Student: The target is a tRNA-binding domain-containing protein, possibly just one domain of it: MEHVNPEPATIDAFMSFDIRVGKITKAEKNEKAIKPAYKLYIDFGSDIGEKQSSAQICQNYTEEQLVGKQILAVVNFPPRRVAGFKSEVLVLAAVCGDQGTVLIQPERDVNLGTRML

The starting binder is a nanobody, numbered sequentially rather than by an antibody scheme: QVQLVESGGGSVQAGGSLRLSCAASGNTGILADMGWFRQGPGKEREGVASIELKSGTPYYTDSVKGRFTISQDNAKNTIYLQMNSLKPEDTAMYFCAGIKPKLIPYYGSDDFDYWGRGTQVTVSS

Where do they meet?

Tutor: The target's I34 and K35 form one patch. The binder's F37, Y59 and T61 surround I34, while its D33 and E52 form salt bridges with K35. Nearby, the binder's CDR3 loop lies against the target's Q56, R80 and L90. Every structure and outcome here is a prediction, with no measured affinity behind it.

Student: Each trial edits the current lead, initially the starting binder. Were it to carry Y107M, in CDR3, how would it fare?

Tutor: Likely on par, so the current lead stays. The tyrosine rests against the target's R80 and L90, whereas methionine only grazes its Q56 and V82. The ring seems dispensable at this stage.

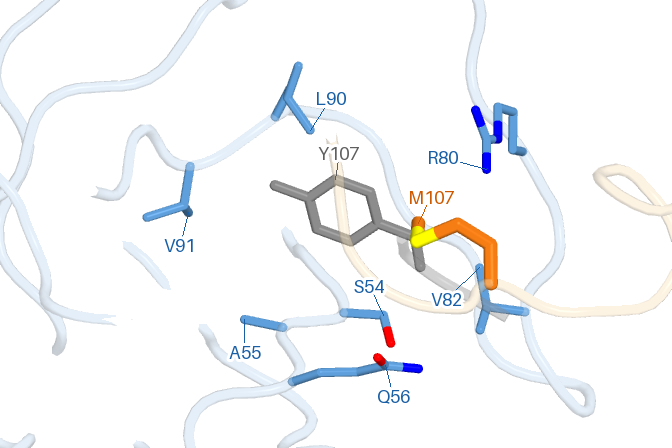
Y107M near the target's Q56, R80, V82 and L90, with the old side chain gray, the new one orange and target residues blue. These views use one predicted model apiece and draw its polar contacts as dashes; some don't hold up in repeat predictions, and the text doesn't count them.

Student: Does S50D, in CDR2, push affinity up or down?

Tutor: Sharply up, by prediction, and it becomes the current lead. Serine only brushes the target's I34 and K35, while aspartate settles against I34. An acid may suit the neighborhood of K35, though no new salt bridge appears. Farther off, the binder's Y106 gains hydrogen bonds to the backbone of the target's Q56, V91 and A93, suggesting a better seated CDR3.

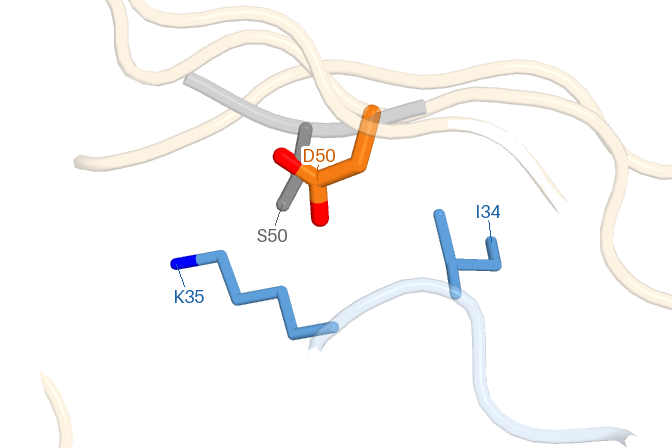
S50D beside the target's I34 and K35.

Student: Does a variant with P105N, S109M and D110E, all in CDR3, hold on more tightly?

Tutor: Seemingly not; its predicted grip loosens greatly. Asparagine gives up most of proline's contact with the target's V95, methionine finds no steady partner, and glutamate leans on the target's R81. The binder's Y106 loses its hydrogen bonds to Q56 and A93. New contacts with the target's S54 and K35 apparently don't compensate, and no single edit can be blamed.

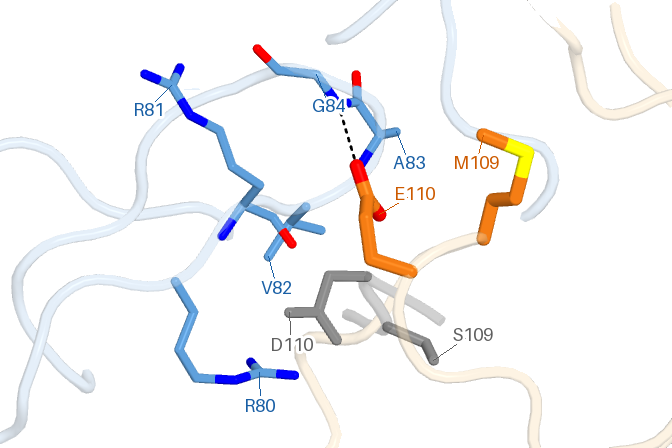
D110E and S109M near the target's R80, R81 and V82.

Student: Is Y107E enhancing, neutral or detrimental?

Tutor: Strongly detrimental, as modelled. Glutamate leaves the target's R80 and L90 for A55, rather than pairing with the arginine. Next door, the binder's Y106 loses its backbone bond to Q56 and its contact with V95. Since methionine is tolerated in the starting binder, the trouble may be a charge in a partly greasy spot.

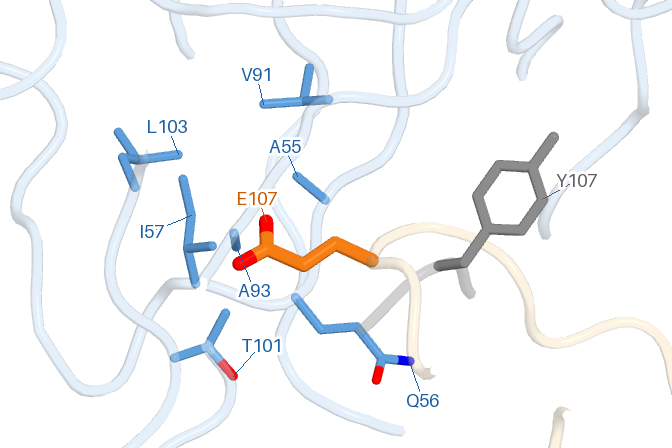
Y107E with the target's A55, Q56, I57 and V91.

Student: Is binding gained or reduced with P105R, S109D and D110N?

Tutor: Reduced, the prediction says. Arginine reaches the target's A93 and T101 and bonds to the V91 backbone, aspartate skims its I34, and asparagine meets its V82. But the pose shifts, and the binder's Y106 lets go of Q56 and its bond to V91. The new contacts seem to cost more than they bring.

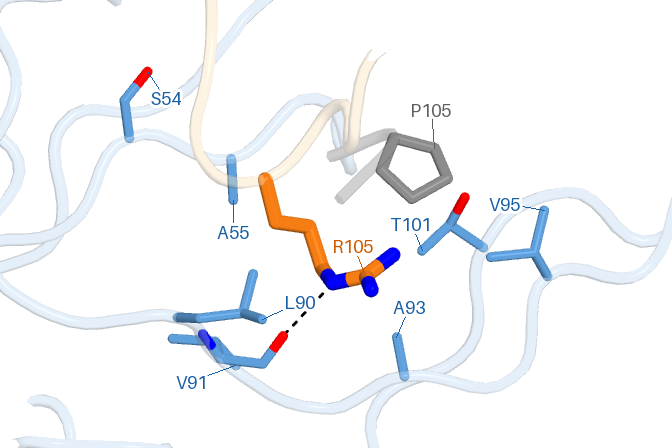
P105R near the target's V91, A93, V95 and T101, with the old binder laid onto the new pose.

Student: How would D50Y, K102N and G108A fare against the current lead?

Tutor: Likely far worse. Tyrosine contacts the target's I34 and K35, but the binder's F37 and T61 come off I34, perhaps crowded out by the ring. In CDR3, asparagine has no steady partner, alanine lacks glycine's backbone hydrogen bond to the target's R80, and the binder's P105 leaves V95. Both patches suffer, and the edits can't be separated.

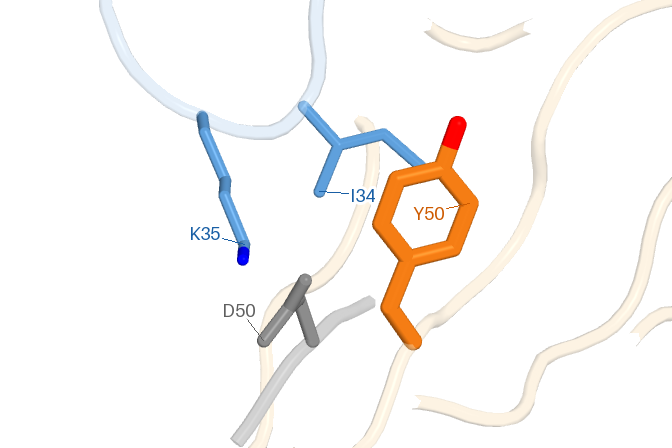
D50Y beside the target's I34 and K35.

Student: Which way does D110E alone move affinity?

Tutor: Steeply down, by prediction. Like aspartate, glutamate only skims the target's R81 and V82, now also A83 and G84. Yet the pose shifts, the binder's P105 leaves V95, and its Y106 loses the bonds to Q56 and A93. In this version of the loop, one extra methylene seems enough to unsettle it.

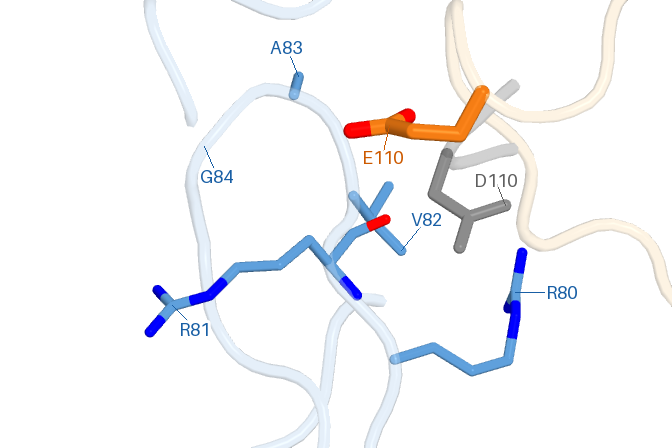
D110E along the target's R81, V82, A83 and G84.

Student: Does the S109D variant grip more tightly?

Tutor: Seemingly not; the modelled grip loosens. Serine lightly touches the target's R80 and V82, while aspartate holds nothing steadily. The pose moves, and although the binder's Y107 picks up Q56, its Y106 loses that residue and its P105 loses V95. A nearby arginine doesn't guarantee an acid a partner.

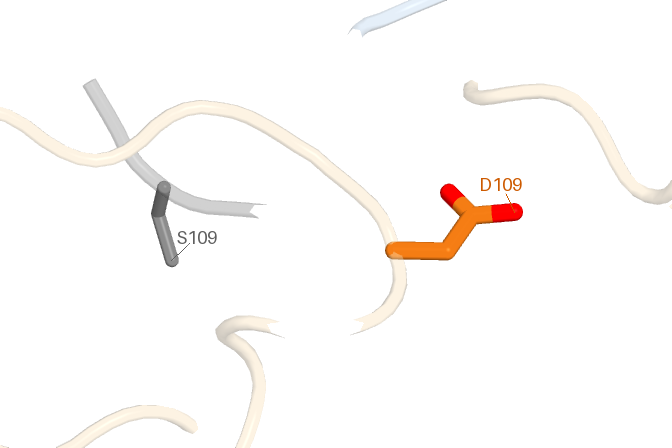
S109D, with the old binder laid onto the new pose and no target residue close enough to draw.

Student: How would you classify K102R, G108P and D110E together?

Tutor: Enhancing, as computed, and all three enter the current lead. Proline keeps glycine's backbone bond to the target's R80 and adds packing against S54, Q56 and V82. Glutamate rests on R80, while the new arginine has no steady contact. Proline may fill space and stiffen the loop, but the credit belongs to the set. Since D110E alone is predicted to hurt, context matters.

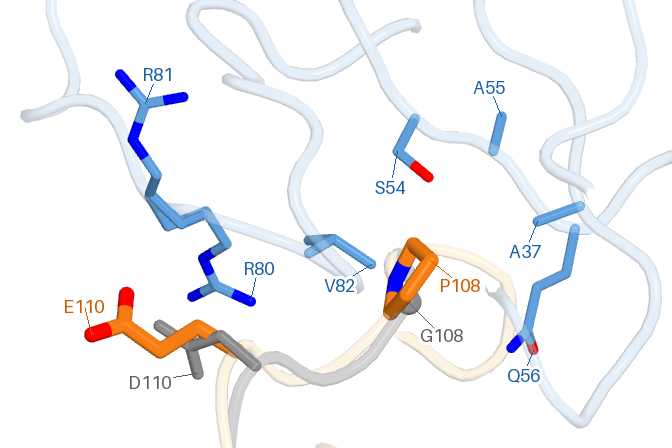
G108P and D110E with the target's S54, Q56, R80 and V82.

Student: Do R102S, Y107F and E110R gain binding or reduce it?

Tutor: They are predicted to reduce it. Position 102 still has no steady partner, phenylalanine keeps tyrosine's contacts with the target's R80 and L90, and the new arginine lies against R80 as glutamate does. Like charges may repel there, but the contacts hardly change and don't settle the cause.

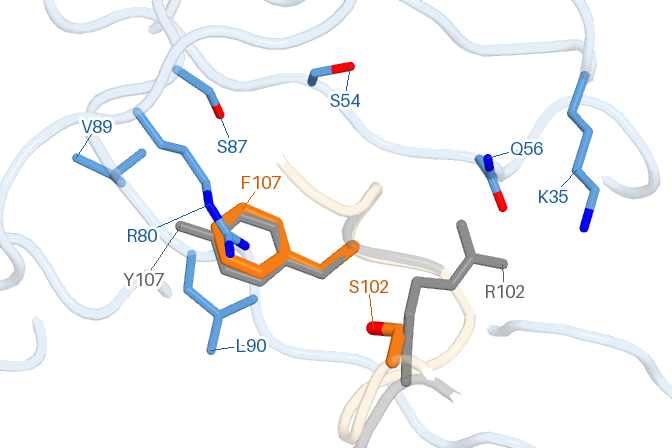
Y107F and R102S with the target's K35, Q56, R80 and L90.

Student: Were the binder to carry Y106V, how would it compare?

Tutor: Likely far worse. Tyrosine lies among the target's Q56, L90, V91, A93, V95 and T101, with hydrogen bonds to the target backbone. Valine keeps only a contact with A93, and the binder's R102 ends up near the like-charged R80. A short, branched side chain apparently can't replace a ring that fills this largely nonpolar site and carries a hydroxyl.

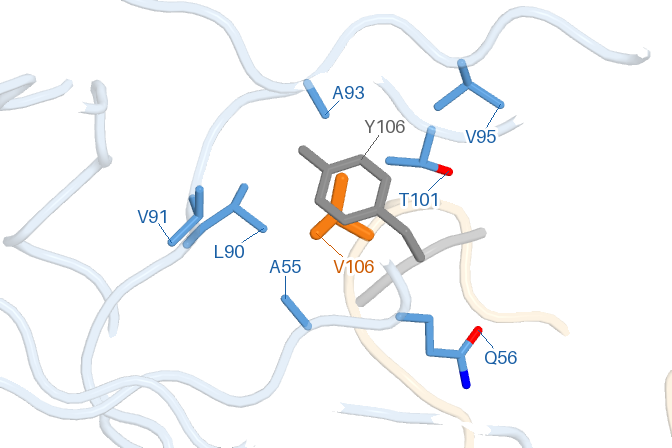
Y106V among the target's Q56, L90, V91, A93, V95 and T101.

Student: Does P108D raise or lower affinity?

Tutor: It lowers predicted affinity a great deal. Aspartate forms a salt bridge with the target's R80, but gives up proline's backbone bond there and its packing on S54, Q56 and V82. The binder's Y106 also loses Q56 and its bond to V91. Shape seems to matter more here than charge pairing.

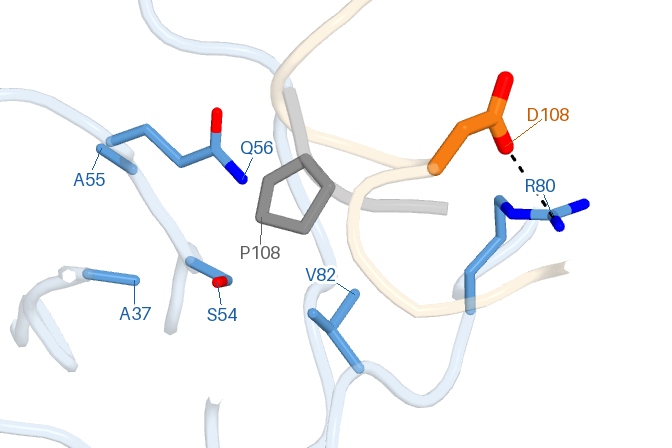
P108D with the target's S54, Q56, R80 and V82.

Student: Does the P105A variant hold the target more tightly?

Tutor: Seemingly not; its computed grip is much looser. Proline sits against the target's V95, while alanine has no steady contact. The pose shifts, and although the binder's D50 gains K35, its I104 leaves L90 and its Y106 leaves Q56. Proline probably helps position its neighbors by restricting the backbone.

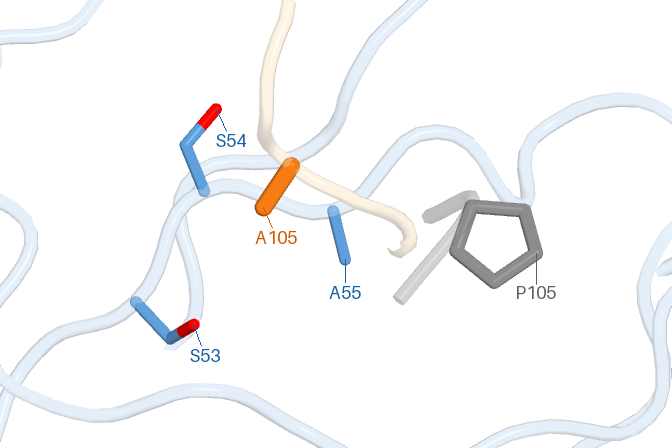
P105A near the target's S53, S54 and A55, with the old binder laid onto the new pose.

Student: Is E110Y enhancing, neutral or detrimental?

Tutor: Detrimental, by prediction. Glutamate lies against the target's R80, whereas tyrosine only grazes R81 and V82. The ring finds little to pack against, and losing a negative charge beside two arginines may add to the cost.

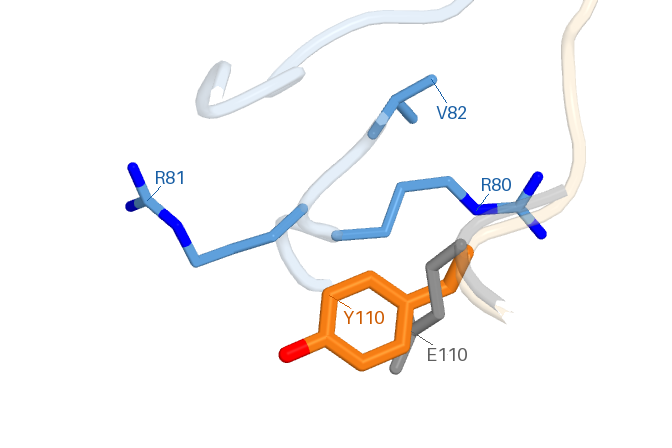
E110Y near the target's R80, R81 and V82.

Student: Is binding gained or reduced with I99E, at the start of CDR3?

Tutor: Gained, as modelled, and this becomes the current lead. Neither isoleucine nor glutamate steadily touches the target, though the binder's Y106 now also reaches the target's I57. The effect could come through loop shape or added negative charge facing a basic site, but direct contacts don't explain it.

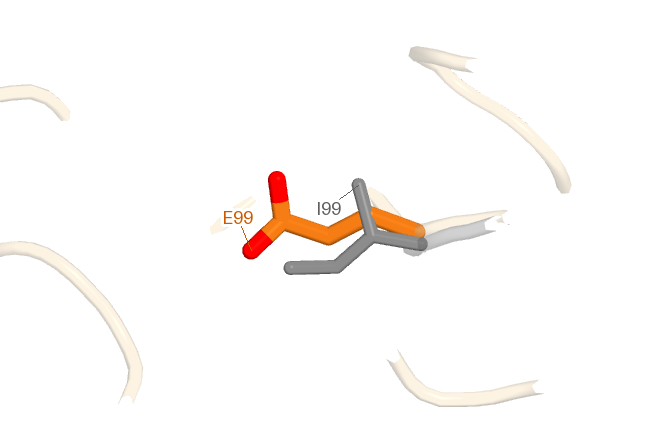
I99E, with no target residue close enough to draw.

Student: How would Y59P, Y107T and E110N fare?

Tutor: Likely far worse, and no reliable pose emerges, so the new contacts can't be read. The edits remove a CDR2 tyrosine lying on the target's I34, K35 and P36, another on its R80 and L90, and a glutamate that in the current lead rests on its R81. Weakening both patches at once is a plausible cause.

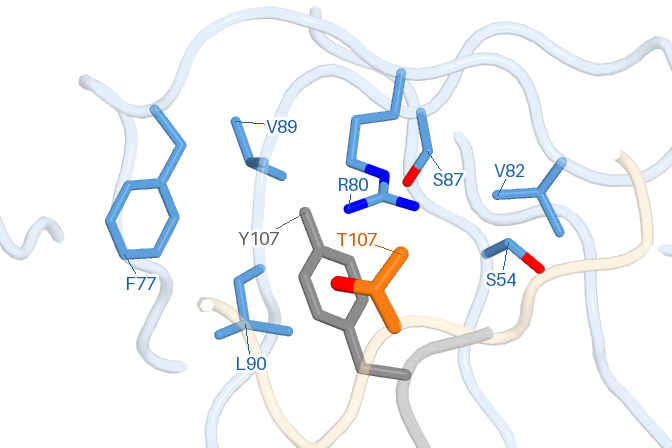
Y107T with the target's F77, R80, V82 and L90.

Student: Does P105L push affinity up or down?

Tutor: Far down, by prediction. Leucine trades proline's contact with the target's V95 for A55, I57, V91, A93 and T101, and makes backbone bonds to S53 and V91. But the pose shifts: the binder's I104 moves from L90 to Q56, and its R102 loses a hydrogen bond to Q56. Leucine enters space otherwise used by the binder's Y106. With alanine also faring badly, proline's hold on loop shape seems more valuable than extra contacts.

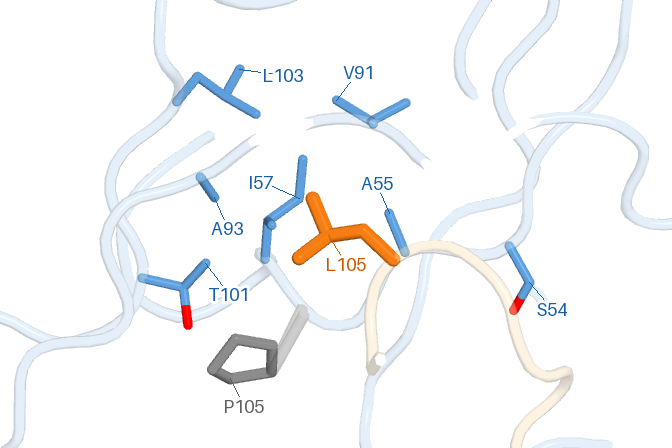
P105L among the target's A55, I57, V91, A93 and T101, with the old binder laid onto the new pose.

Student: Which design comes out best overall?

Tutor: The one carrying S50D, I99E, K102R, G108P and D110E. It has a confidently modelled interface and is predicted to bind far better than the start. Its sequence is: QVQLVESGGGSVQAGGSLRLSCAASGNTGILADMGWFRQGPGKEREGVADIELKSGTPYYTDSVKGRFTISQDNAKNTIYLQMNSLKPEDTAMYFCAGEKPRLIPYYPSEDFDYWGRGTQVTVSS

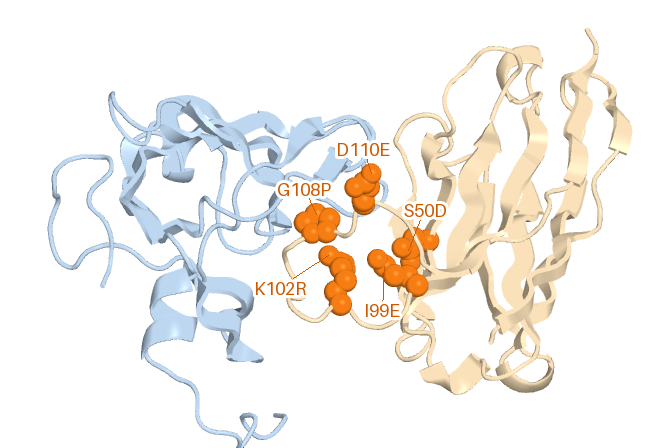
The whole final complex, with the target pale blue, the binder pale orange and side chains that differ from the start as orange spheres.

Student: So what does this target want from a binder?

Tutor: The predictions favor covering two patches. Around the target's I34 and K35, they favor aspartate at binder position 50, with F37, Y59 and T61 enclosing the isoleucine and D33 and E52 pairing with the lysine. Apart from position 50, that rests mainly on contacts rather than isolated edits.

In CDR3, they favor tyrosine at 106, filling the site by the target's V91, A93 and V95 and pairing its backbone with Q56, a bond lost in many of the poorer variants. Prolines at 105 and 108 appear to hold it in place. Position 107 suits an uncharged, sizeable side chain near the target's R80 and L90. Glutamate is favored at 99, and at 110 in the company of R102 and P108.

They disfavor shrinking Y106, replacing either proline, putting acids at 107, 108 or 109, and placing tyrosine at 110. Above all, they disfavor buying a new contact or salt bridge by unseating the loop.